# Designing an antibody against a Bacteroidota nuclear pore complex subunit

The target is a Bacteroidota protein annotated as a nuclear pore complex subunit, or possibly one domain of it.

Target sequence: MEGLELNALKISGNSYRPEVDFNPQTGDLIISGRSILENSPKFYDPIMDWFKAYAHRPAEKTRFHIKLDYFNTSSSKSLLNIIEILDEMHQSGKHIEILWYYSDEDMEELGEDYSHMIDIPFSFLKLN

Starting antibody Fv, with VH and VL each numbered sequentially: VH: QVQLVQSGAEVKKPGSSVKVSCKASGGTFSKYAISWVRQAPGQGLEWMGGILPIKGATNYAQKFQGRVTITADESTSTAYMELSSLRSEDTAVYYCARGKPYDKYGPMDVWGKGTTVTVSS VL: QSVLTQPPSVSAAPGQKVTISCSGSSSNLGELAGSWYQQLPGTAPKLLIYDNNKRPSGIPDRFSGSKSGTSATLGITGLQTGDEADYYCGTVDDSGSIVAVFGGGTKLTVL

Predicted starting complex, target first:
Amino acid sequence: MEGLELNALKISGNSYRPEVDFNPQTGDLIISGRSILENSPKFYDPIMDWFKAYAHRPAEKTRFHIKLDYFNTSSSKSLLNIIEILDEMHQSGKHIEILWYYSDEDMEELGEDYSHMIDIPFSFLKLN
Amino acid sequence: QVQLVQSGAEVKKPGSSVKVSCKASGGTFSKYAISWVRQAPGQGLEWMGGILPIKGATNYAQKFQGRVTITADESTSTAYMELSSLRSEDTAVYYCARGKPYDKYGPMDVWGKGTTVTVSS
Amino acid sequence: QSVLTQPPSVSAAPGQKVTISCSGSSSNLGELAGSWYQQLPGTAPKLLIYDNNKRPSGIPDRFSGSKSGTSATLGITGLQTGDEADYYCGTVDDSGSIVAVFGGGTKLTVL
């Protein structure tokens, strides 16, 4: 059952980059805050590499918590690429959920747009 | 105006199963999750689970996991809740409800009138 | 059992104001929006308040909601005998699998 274990990924956030807290043992993967990055690949490419490694031996249940207040166009593409890795895992029979937290209608609509592009079930959770 | 029309009252024996229907009329079905909430006599509301028909995605409360099956038929705009291995404490009114598109958890602004299920020997 | 705690009953005279409390935790009301439902005797629940403090169309403004920390409050002013009902708070809990949760209910008696 247990093989080589992937280390947790923790990145502190600030006013323009998100906080990341990924626990590969529990499958609770959390990204939160704001993503207004001009060079989003520099931030997101290591996260993508982490997800690719995670996909080999995921937790029994994976819950990706997306608690972003805002993200720009560059970040939007990077987030979609991550979600597509999860969608491939889901299509192969892995248990994947996406939890989309929102505080306003614009963020809710963005989550709905993502949910229409892939097969993973989204849960929409109203903050406040 | 969307309405949720539920099947009629049922009397069941312990150990049997019941299947309650919930037909949505006057609106769209597939993008709206249907939740099931029950209320035993003199008791509060219990969320049992829900289904999002367009994705076939279900979630169940832990208490009912293994005994409840929630399904949907898009061609008839009808959701179903089946509860197996019935006991006397399953005597309750069973409601279907919905809220916003894609939201299995609430808030729920449209409710069926309820289906009384009585479990007695 | 119920992760949201409500008083079992409250009472007030016609024309008065009453509040009903709902205590939750950081995994539900502390982070996620709350709602309130009215259940008149023999009827299905009816949504009174969503998103902590918003009223659906058709709900009079004498019903109000607020949230502070992990607690929600329903306020009813100008109390009428027709307000005699059971009141439930509701929200989502994300501490494990995502579930909807309701409070145990509060019976409002108008004296």
């Amino acid at each position: 059952m247990e093989g080589l274990e992937l280390n947790a990924l923790k990145i502190s956030g600030n006013s323009y980059r998100p906080e990341v807290d990924f626990n590969p043992q529990t499958g609770d993967l959390i990204i939160s805050g704001r993503s207004i990055l001009e060079n989003s690949p520099k931030f997101y490419d290591p996260i993508m590499d982490w997800f690719k490694a995670y996909a080999h031996r995921p937790a029994e249940k994976t819950r990706f918590h997306i608690k972003l207040d805002y993200f720009n166009t560059s970040s939007s593409k990077s987030l979609l690429n991550i979600i597509e890795i999860l969608d491939e895992m889901h299509q192969s029979g892995k248990h994947i959920e996406i939890l989309w937290y929102y505080s306003d209608e614009d963020m809710e609509e963005l989550g709905e747009d993502y949910s229409h592009m892939i097969d993973i079930p989204f849960s929409f959770l109203k903050l406040n | 105006q969307v309405q949720l029309v539920q099947s009629g009252a049922e009397v069941k024996k312990p150990g049997s199963s019941v299947k309650v229907s919930c037909k949505a009329s006057g609106g769209t079905f597939s993008k709206y999750a249907i939740s099931w909430v029950r209320q035993a006599p003199g008791q509060g509301l219990e969320w049992m689970g829900g289904i999002l028909p367009i994705k076939g995605a279900t979630n169940y409360a832990q208490k009912f996991q293994g005994r409840v099956t929630i399904t949907a038929d898009e061609s008839t705009s009808t959701a179903y809740m089946e509860l197996s291995s019935l006991r006397s404490e399953d005597t309750a009114v069973y409601y279907c409800a919905r809220g916003k598109p894609y939201d299995k958890y609430g808030p729920m602004d449209v409710w069926g009138k309820g289906t009384t299920v009585t479990v007695s020997s | 059992q119920s992760v949201l705690t409500q008083p079992p009953s409250v009472s007030a005279a016609p024309g008065q104001k009453v509040t009903i409390s709902c205590s939750g935790s950081s995994s539900n009301l502390g982070e996620l929006a709350g709602s309130w439902y009215q259940q008149l005797p023999g009827t299905a629940p009816k949504l009174l308040i969503y998103d902590n403090n918003k009223r659906p169309s058709g709900i009079p403004d004498r019903f109000s909601g607020s949230k502070s920390g992990t607690s929600a409050t329903l306020g009813i002013t100008g109390l009428q005998t027709g307000d005699e009902a059971d009141y439930y708070c509701g929200t989502v809990d994300d501490s494990g699998s995502i579930v909807a949760v309701f409070g145990g209910g509060t019976k409002l008696t108008v004296l």

All structures here, and every rise or fall in binding, are computed predictions that no measurement has confirmed.

## VL Asp94 to Val

How does the VL Asp94 to Val variant bind compared with the starting design? It is predicted to bind far more weakly. In CDR-L3, Asp94 hydrogen-bonds to target Tyr101, which a valine side chain cannot do. Losing that bond may contribute, but the variant has no reliable modelled placement in which to check. The starting design remains the parent, the best design so far and the one on which the next variant is built.

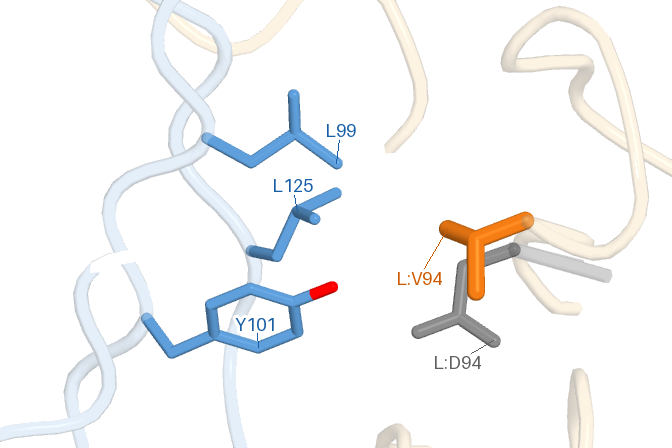
VL Asp94 to Val with target Leu99, Tyr101 and Leu125, showing the old side chain in gray, the new one in orange and target residues in blue. Here and below, any dashes link polar atoms that lie close in one sampled model; some don't hold up in repeat predictions, and the text doesn't count them.

## VL Glu31 to Leu, Gly34 to Ala, Asp94 to Val and Ile98 to Leu

Is there any binding benefit from these four VL substitutions together? None: they are a large predicted liability, and the parent stays. In the parent, VL Glu31 forms a salt bridge with target Lys67, rests against Leu127 and shares a backbone hydrogen bond with Asn128. VL Asp94 bonds to target Tyr101, VL Ile98 lies against target Leu99 and Leu125, and VL Gly34 has no lasting contact. The variant cannot be placed with confidence, and no single substitution can be blamed.

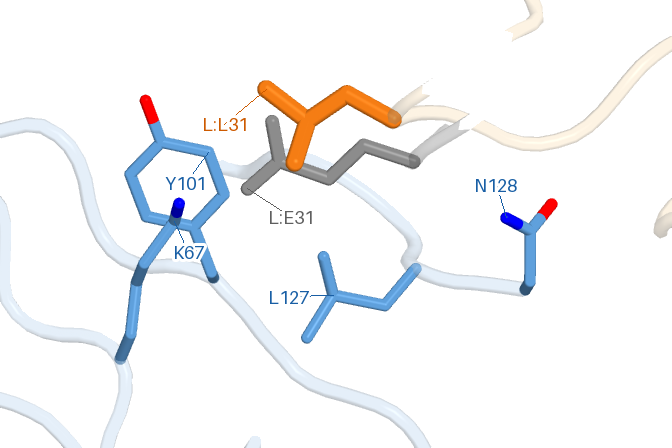
VL Glu31 to Leu with target Lys67, Tyr101, Leu127 and Asn128.

## VH Lys55 to Leu with VL Leu29 to Gly, Leu32 to Ala and Asp51 to Tyr

Briefly, what does this set do to binding? It greatly impairs predicted binding and is dropped. In the parent, VH Lys55 hydrogen-bonds to the backbone of target Ser115 and Ile118. VL Leu29 grazes target Asn128, VL Leu32 nestles against target Tyr101, Leu125 and Leu127, and VL Asp51 pairs with target Lys126.

The substitutions remove a hydrogen-bond donor, hydrophobic bulk and a complementary charge all at once. Any of these could matter, and no dependable complex emerges to tell them apart.

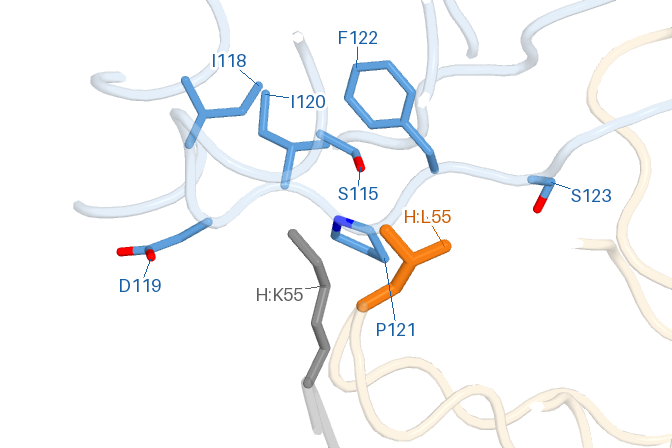
VH Lys55 to Leu, laid onto the parent's pose, with target Ser115 and Ile118 through Ser123.

## VH Asp103 to Asn and Lys104 to Gly with VL Glu31 to Leu and Asp94 to Val

How does a variant with these four substitutions compare with the parent? It is predicted to bind more tightly and becomes the new parent. In CDR-H3, Asp103 only brushes target Phe124, whereas Asn103 hydrogen-bonds to target Tyr102. VH Lys104 has no steady partner, but Gly104 makes a backbone-to-backbone hydrogen bond with target Phe124. Glycine's flexibility may let the loop reach this strand.

VL Leu31 gives up the salt bridge to target Lys67, keeps the Leu127 and Asn128 contacts and adds packing against Tyr101. VL Val94 trades the bond to target Tyr101 for faint contact with Leu99, Tyr101 and Leu125. Elsewhere, VH Lys100 loses its bond to target Tyr102, VH Tyr102 its packing against target Phe124, and VL Ile98 its packing against target Leu125.

Both VL substitutions also appear in an earlier variant that fares badly, so their company evidently matters. The credit belongs to the combination.

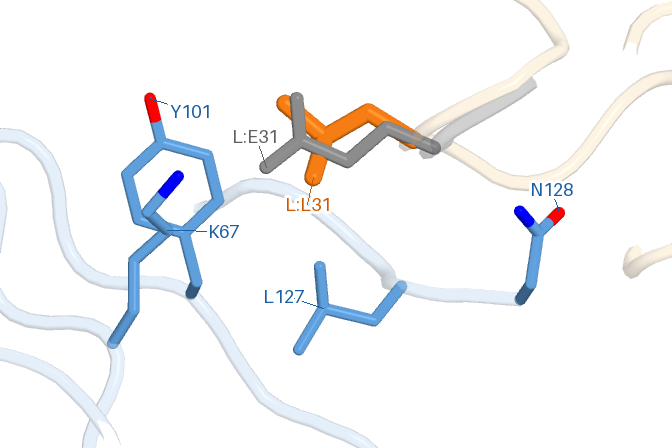
VL Glu31 to Leu alongside target Lys67, Tyr101, Leu127 and Asn128.

## VL Asp51 to Gln

Does VL Asp51 to Gln bring any benefit? No, it is a severe predicted liability and is not kept. Asp51, in CDR-L2, lies against target Lys126 and forms a salt bridge with it. Glutamine is polar but neutral, and the variant finds no convincing position on the target. The negative charge probably matters, which also fits the earlier set containing tyrosine here.

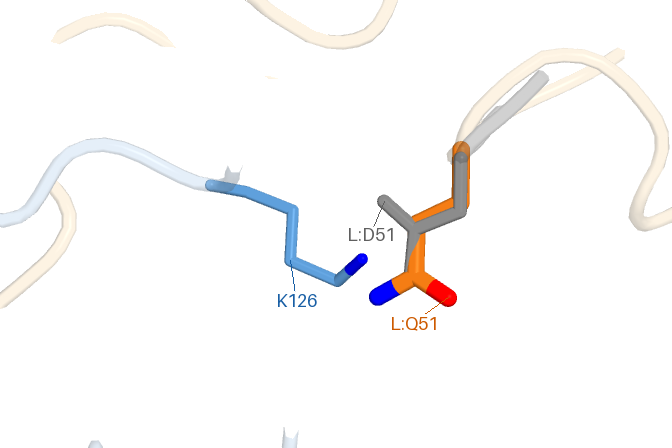
VL Asp51 to Gln with target Lys126.

## VH Ala57 to Pro with VL Gly30 to Tyr, Leu31 to Ile and Leu32 to Phe

In short, how do these four substitutions affect binding? They sharply impair it in the prediction, so the parent stands. VH Ala57 sits against target Pro121. In CDR-L1, the backbones of Gly30 and Leu31 bond to target Asn128, while Leu31 and Leu32 between them cover target Tyr101, Leu125 and Leu127. Added bulk, altered branching or proline's rigidity might spoil these fits, but the modelled complex is too uncertain to say which.

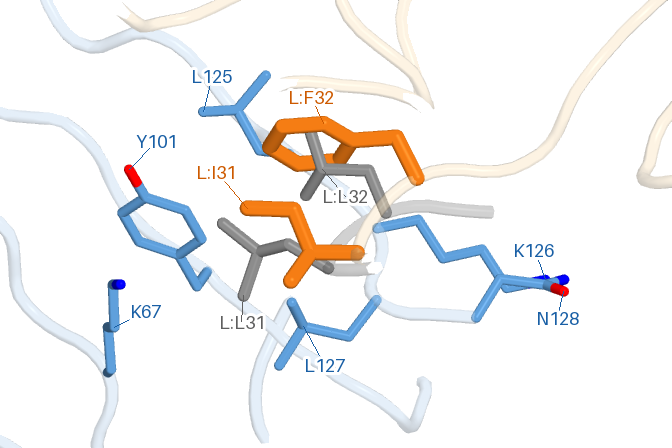
VL Leu32 to Phe and Leu31 to Ile with target Lys67, Tyr101 and Leu125 through Asn128.

## VL Gly96 to Met

How does the VL Gly96 to Met variant bind relative to the parent? It is expected to bind about as well, and the parent is retained. Gly96 in CDR-L3 skims target Arg63, while Met96 bonds to it through the backbone, which needs no methionine side chain. VH Tyr102 regains its contact with target Phe124, but VH Asn103 loses its bond to target Tyr102. The gains and the loss may cancel.

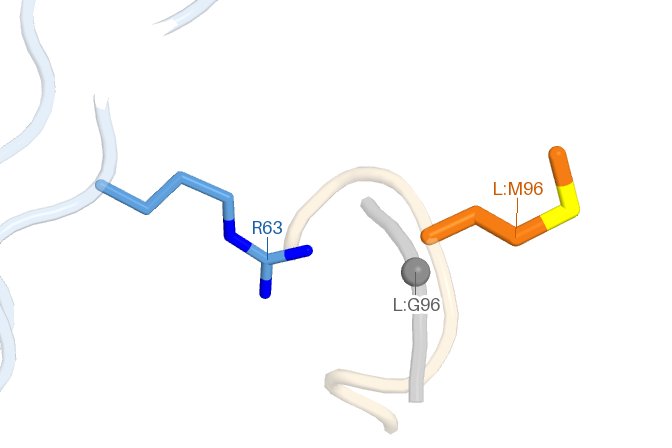
VL Gly96 to Met with target Arg63.

## VL Ile98 to Val

Is anything gained from VL Ile98 to Val? Yes, there is a predicted binding benefit, and this variant becomes the parent. Ile98 in CDR-L3 contacts target Leu99. Valine keeps that contact and adds target Ser123, while VL Val94 settles against target Leu125. Removing one carbon may seat the loop more snugly on these strands.

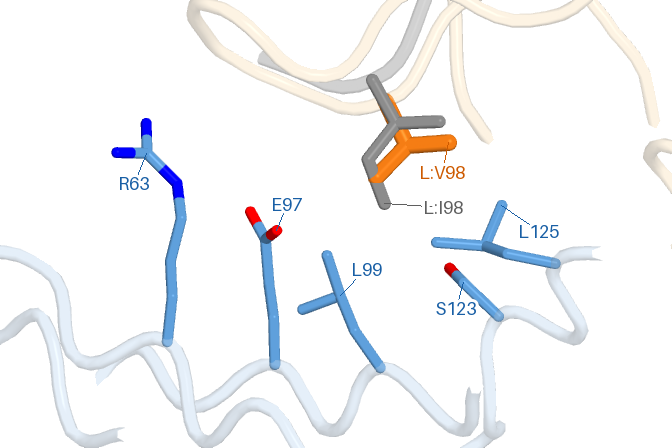
VL Ile98 to Val with target Arg63, Glu97, Leu99, Ser123 and Leu125.

## VL Ser97 to Asp

Briefly, what does VL Ser97 to Asp do to binding? It has essentially no predicted effect and is not carried forward. Ser97 in CDR-L3 hardly reaches target Arg63 and Glu97. Aspartate forms salt bridges with target Lys61 and Arg63, but also sits near the negative charge of target Glu97. Repulsion and the cost of shedding water may offset the attraction.

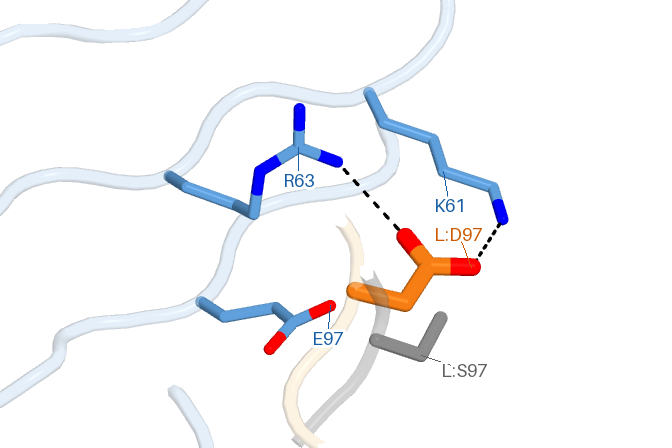
VL Ser97 to Asp with target Lys61, Arg63 and Glu97.

## VH Lys55 to Asp

How does the VH Lys55 to Asp variant compare with the parent? Its computed binding is far weaker, so lysine stays. Lys55 in CDR-H2 bonds to the backbone of target Ser115 and Ile118 and lies along Ser115 and Pro121. With aspartate, no trustworthy bound arrangement appears. The site seems to favor a long side chain that donates hydrogen bonds to backbone carbonyls, something neither aspartate nor the earlier leucine offers.

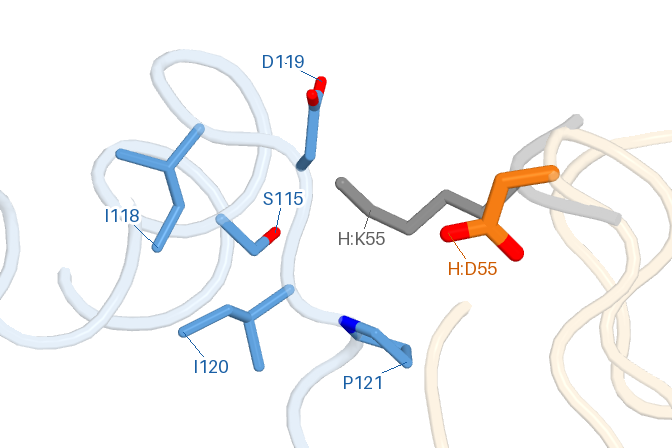
VH Lys55 to Asp, laid onto the parent's pose, with target Ser115 and Ile118 through Pro121.

## VH Asn103 to Ile

Does binding benefit from VH Asn103 to Ile? No, it is a predicted liability and is set aside. In CDR-H3, Asn103 hydrogen-bonds to target Tyr102 and leans on Phe124. Isoleucine instead presses against target Tyr102 and Glu108 without a hydrogen bond. A neutral polar residue appears to suit this spot, since the original aspartate would put a negative charge near the acidic target Glu108.

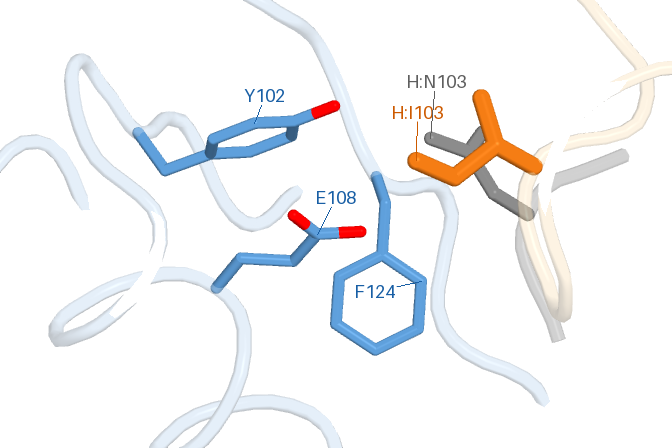
VH Asn103 to Ile with target Tyr102, Glu108 and Phe124.

## VH Lys100 to His

Put simply, what does VH Lys100 to His do? It impairs predicted binding, and the parent is unchanged. Lys100 in CDR-H3 forms a salt bridge with Glu108 on a target helix. Histidine holds no steady contact, and VH Lys55 also loses its packing against target Pro121. Being shorter and mostly uncharged, histidine is probably a poor partner for the glutamate.

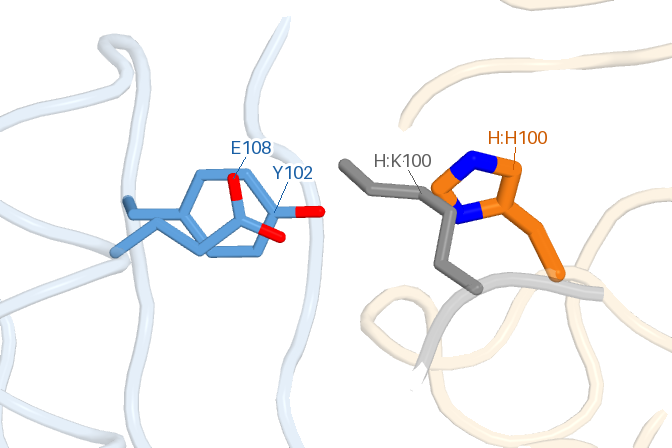
VH Lys100 to His with target Tyr102 and Glu108.

## VH Tyr105 to Val

How does the VH Tyr105 to Val variant bind compared with the parent? It is predicted to bind more tightly and takes over as parent. Tyr105 in CDR-H3 rests on target Ser123, whereas valine only grazes target Leu125. Meanwhile, VH Asn103 gains a hydrogen bond to the backbone of target Phe124. The benefit may be indirect, with the smaller residue letting a neighbor approach the strand.

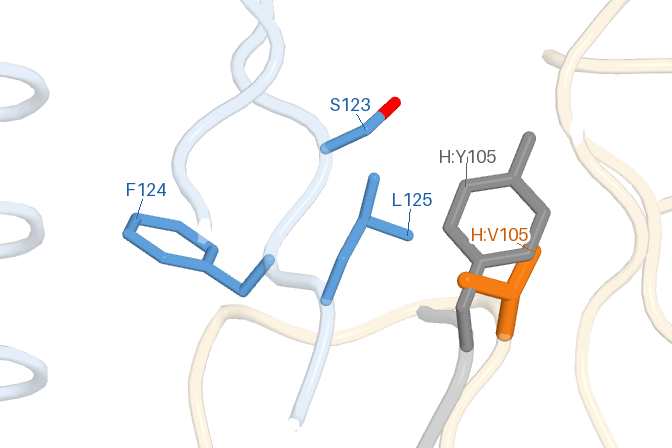
VH Tyr105 to Val with target Ser123, Phe124 and Leu125.

## VL Ala100 to Arg

Is there any benefit from VL Ala100 to Arg? None: it is predicted to weaken binding, so alanine stays. Neither residue at this CDR-L3 position makes lasting contact with the target. VL Lys67 gains packing against target Asn128, while VH Tyr102 loses contact with target Phe124 and VL Gly96 loses its backbone bond to target Arg63. Direct contacts do not explain the result, though arginine may disturb nearby loops.

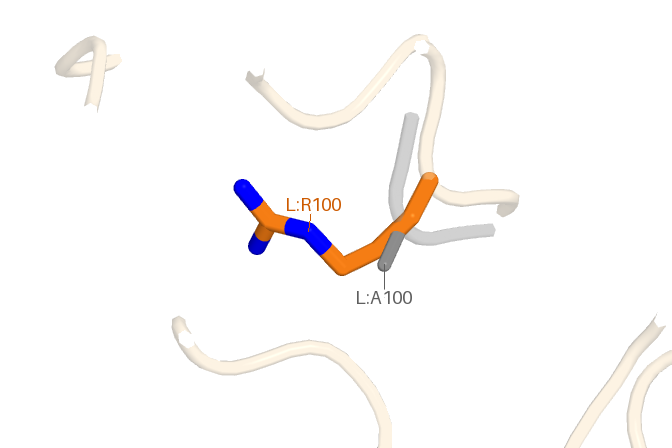
VL Ala100 to Arg, with no target residue near enough to draw.

## What this target wants from a binder

The best design overall carries VH Asn103, Gly104 and Val105 with VL Leu31, Val94 and Val98. It is predicted to bind far better than the starting design, with a confidently modelled interface.

Its sequence: VH: QVQLVQSGAEVKKPGSSVKVSCKASGGTFSKYAISWVRQAPGQGLEWMGGILPIKGATNYAQKFQGRVTITADESTSTAYMELSSLRSEDTAVYYCARGKPYNGVGPMDVWGKGTTVTVSS VL: QSVLTQPPSVSAAPGQKVTISCSGSSSNLGLLAGSWYQQLPGTAPKLLIYDNNKRPSGIPDRFSGSKSGTSATLGITGLQTGDEADYYCGTVDVSGSVVAVFGGGTKLTVL

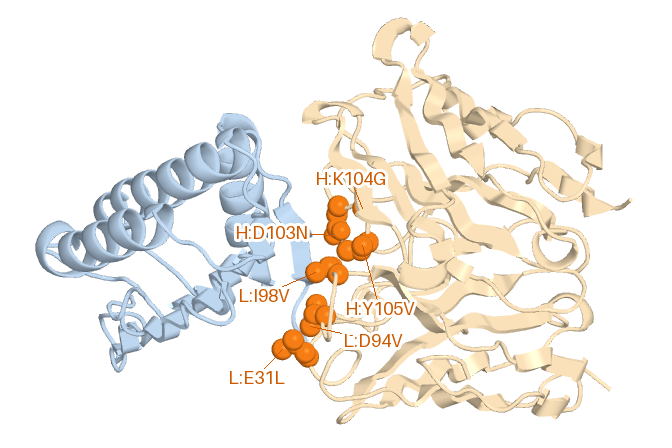
The whole final complex, with the target pale blue, the antibody pale orange and side chains that differ from the start as orange spheres.

The predictions favor aliphatic side chains over the target patch formed by Leu99, Tyr101, Leu125 and Leu127: leucines at VL 31 and 32, and valines at VL 92, 94 and 98. They also favor hydrogen bonds along the target's backbone, from VH Asn103 to Phe124, VL Ala33 to Lys126 and VL Leu31 to Asn128. Small residues at VH 104 and 105 appear to help CDR-H3 reach that stretch.

Around this core, the predictions favor an acid at VL 51 for target Lys126, a lysine at VH 100 for target Glu108, and a long donor at VH 55 for the backbone of target Ser115 and Ile118. VH Tyr102, never substituted here, lays its aromatic side chain against target Glu112, His116 and Phe124.

They disfavor removing those charged anchors, making VH 103 hydrophobic or putting arginine at VL 100. Aromatic bulk in CDR-L1 is suspect, though tried only in combination, and a new salt bridge beside a like charge may gain nothing. Context matters too: VL Val94 is a large predicted liability on its own in the starting design, yet it is part of the best one.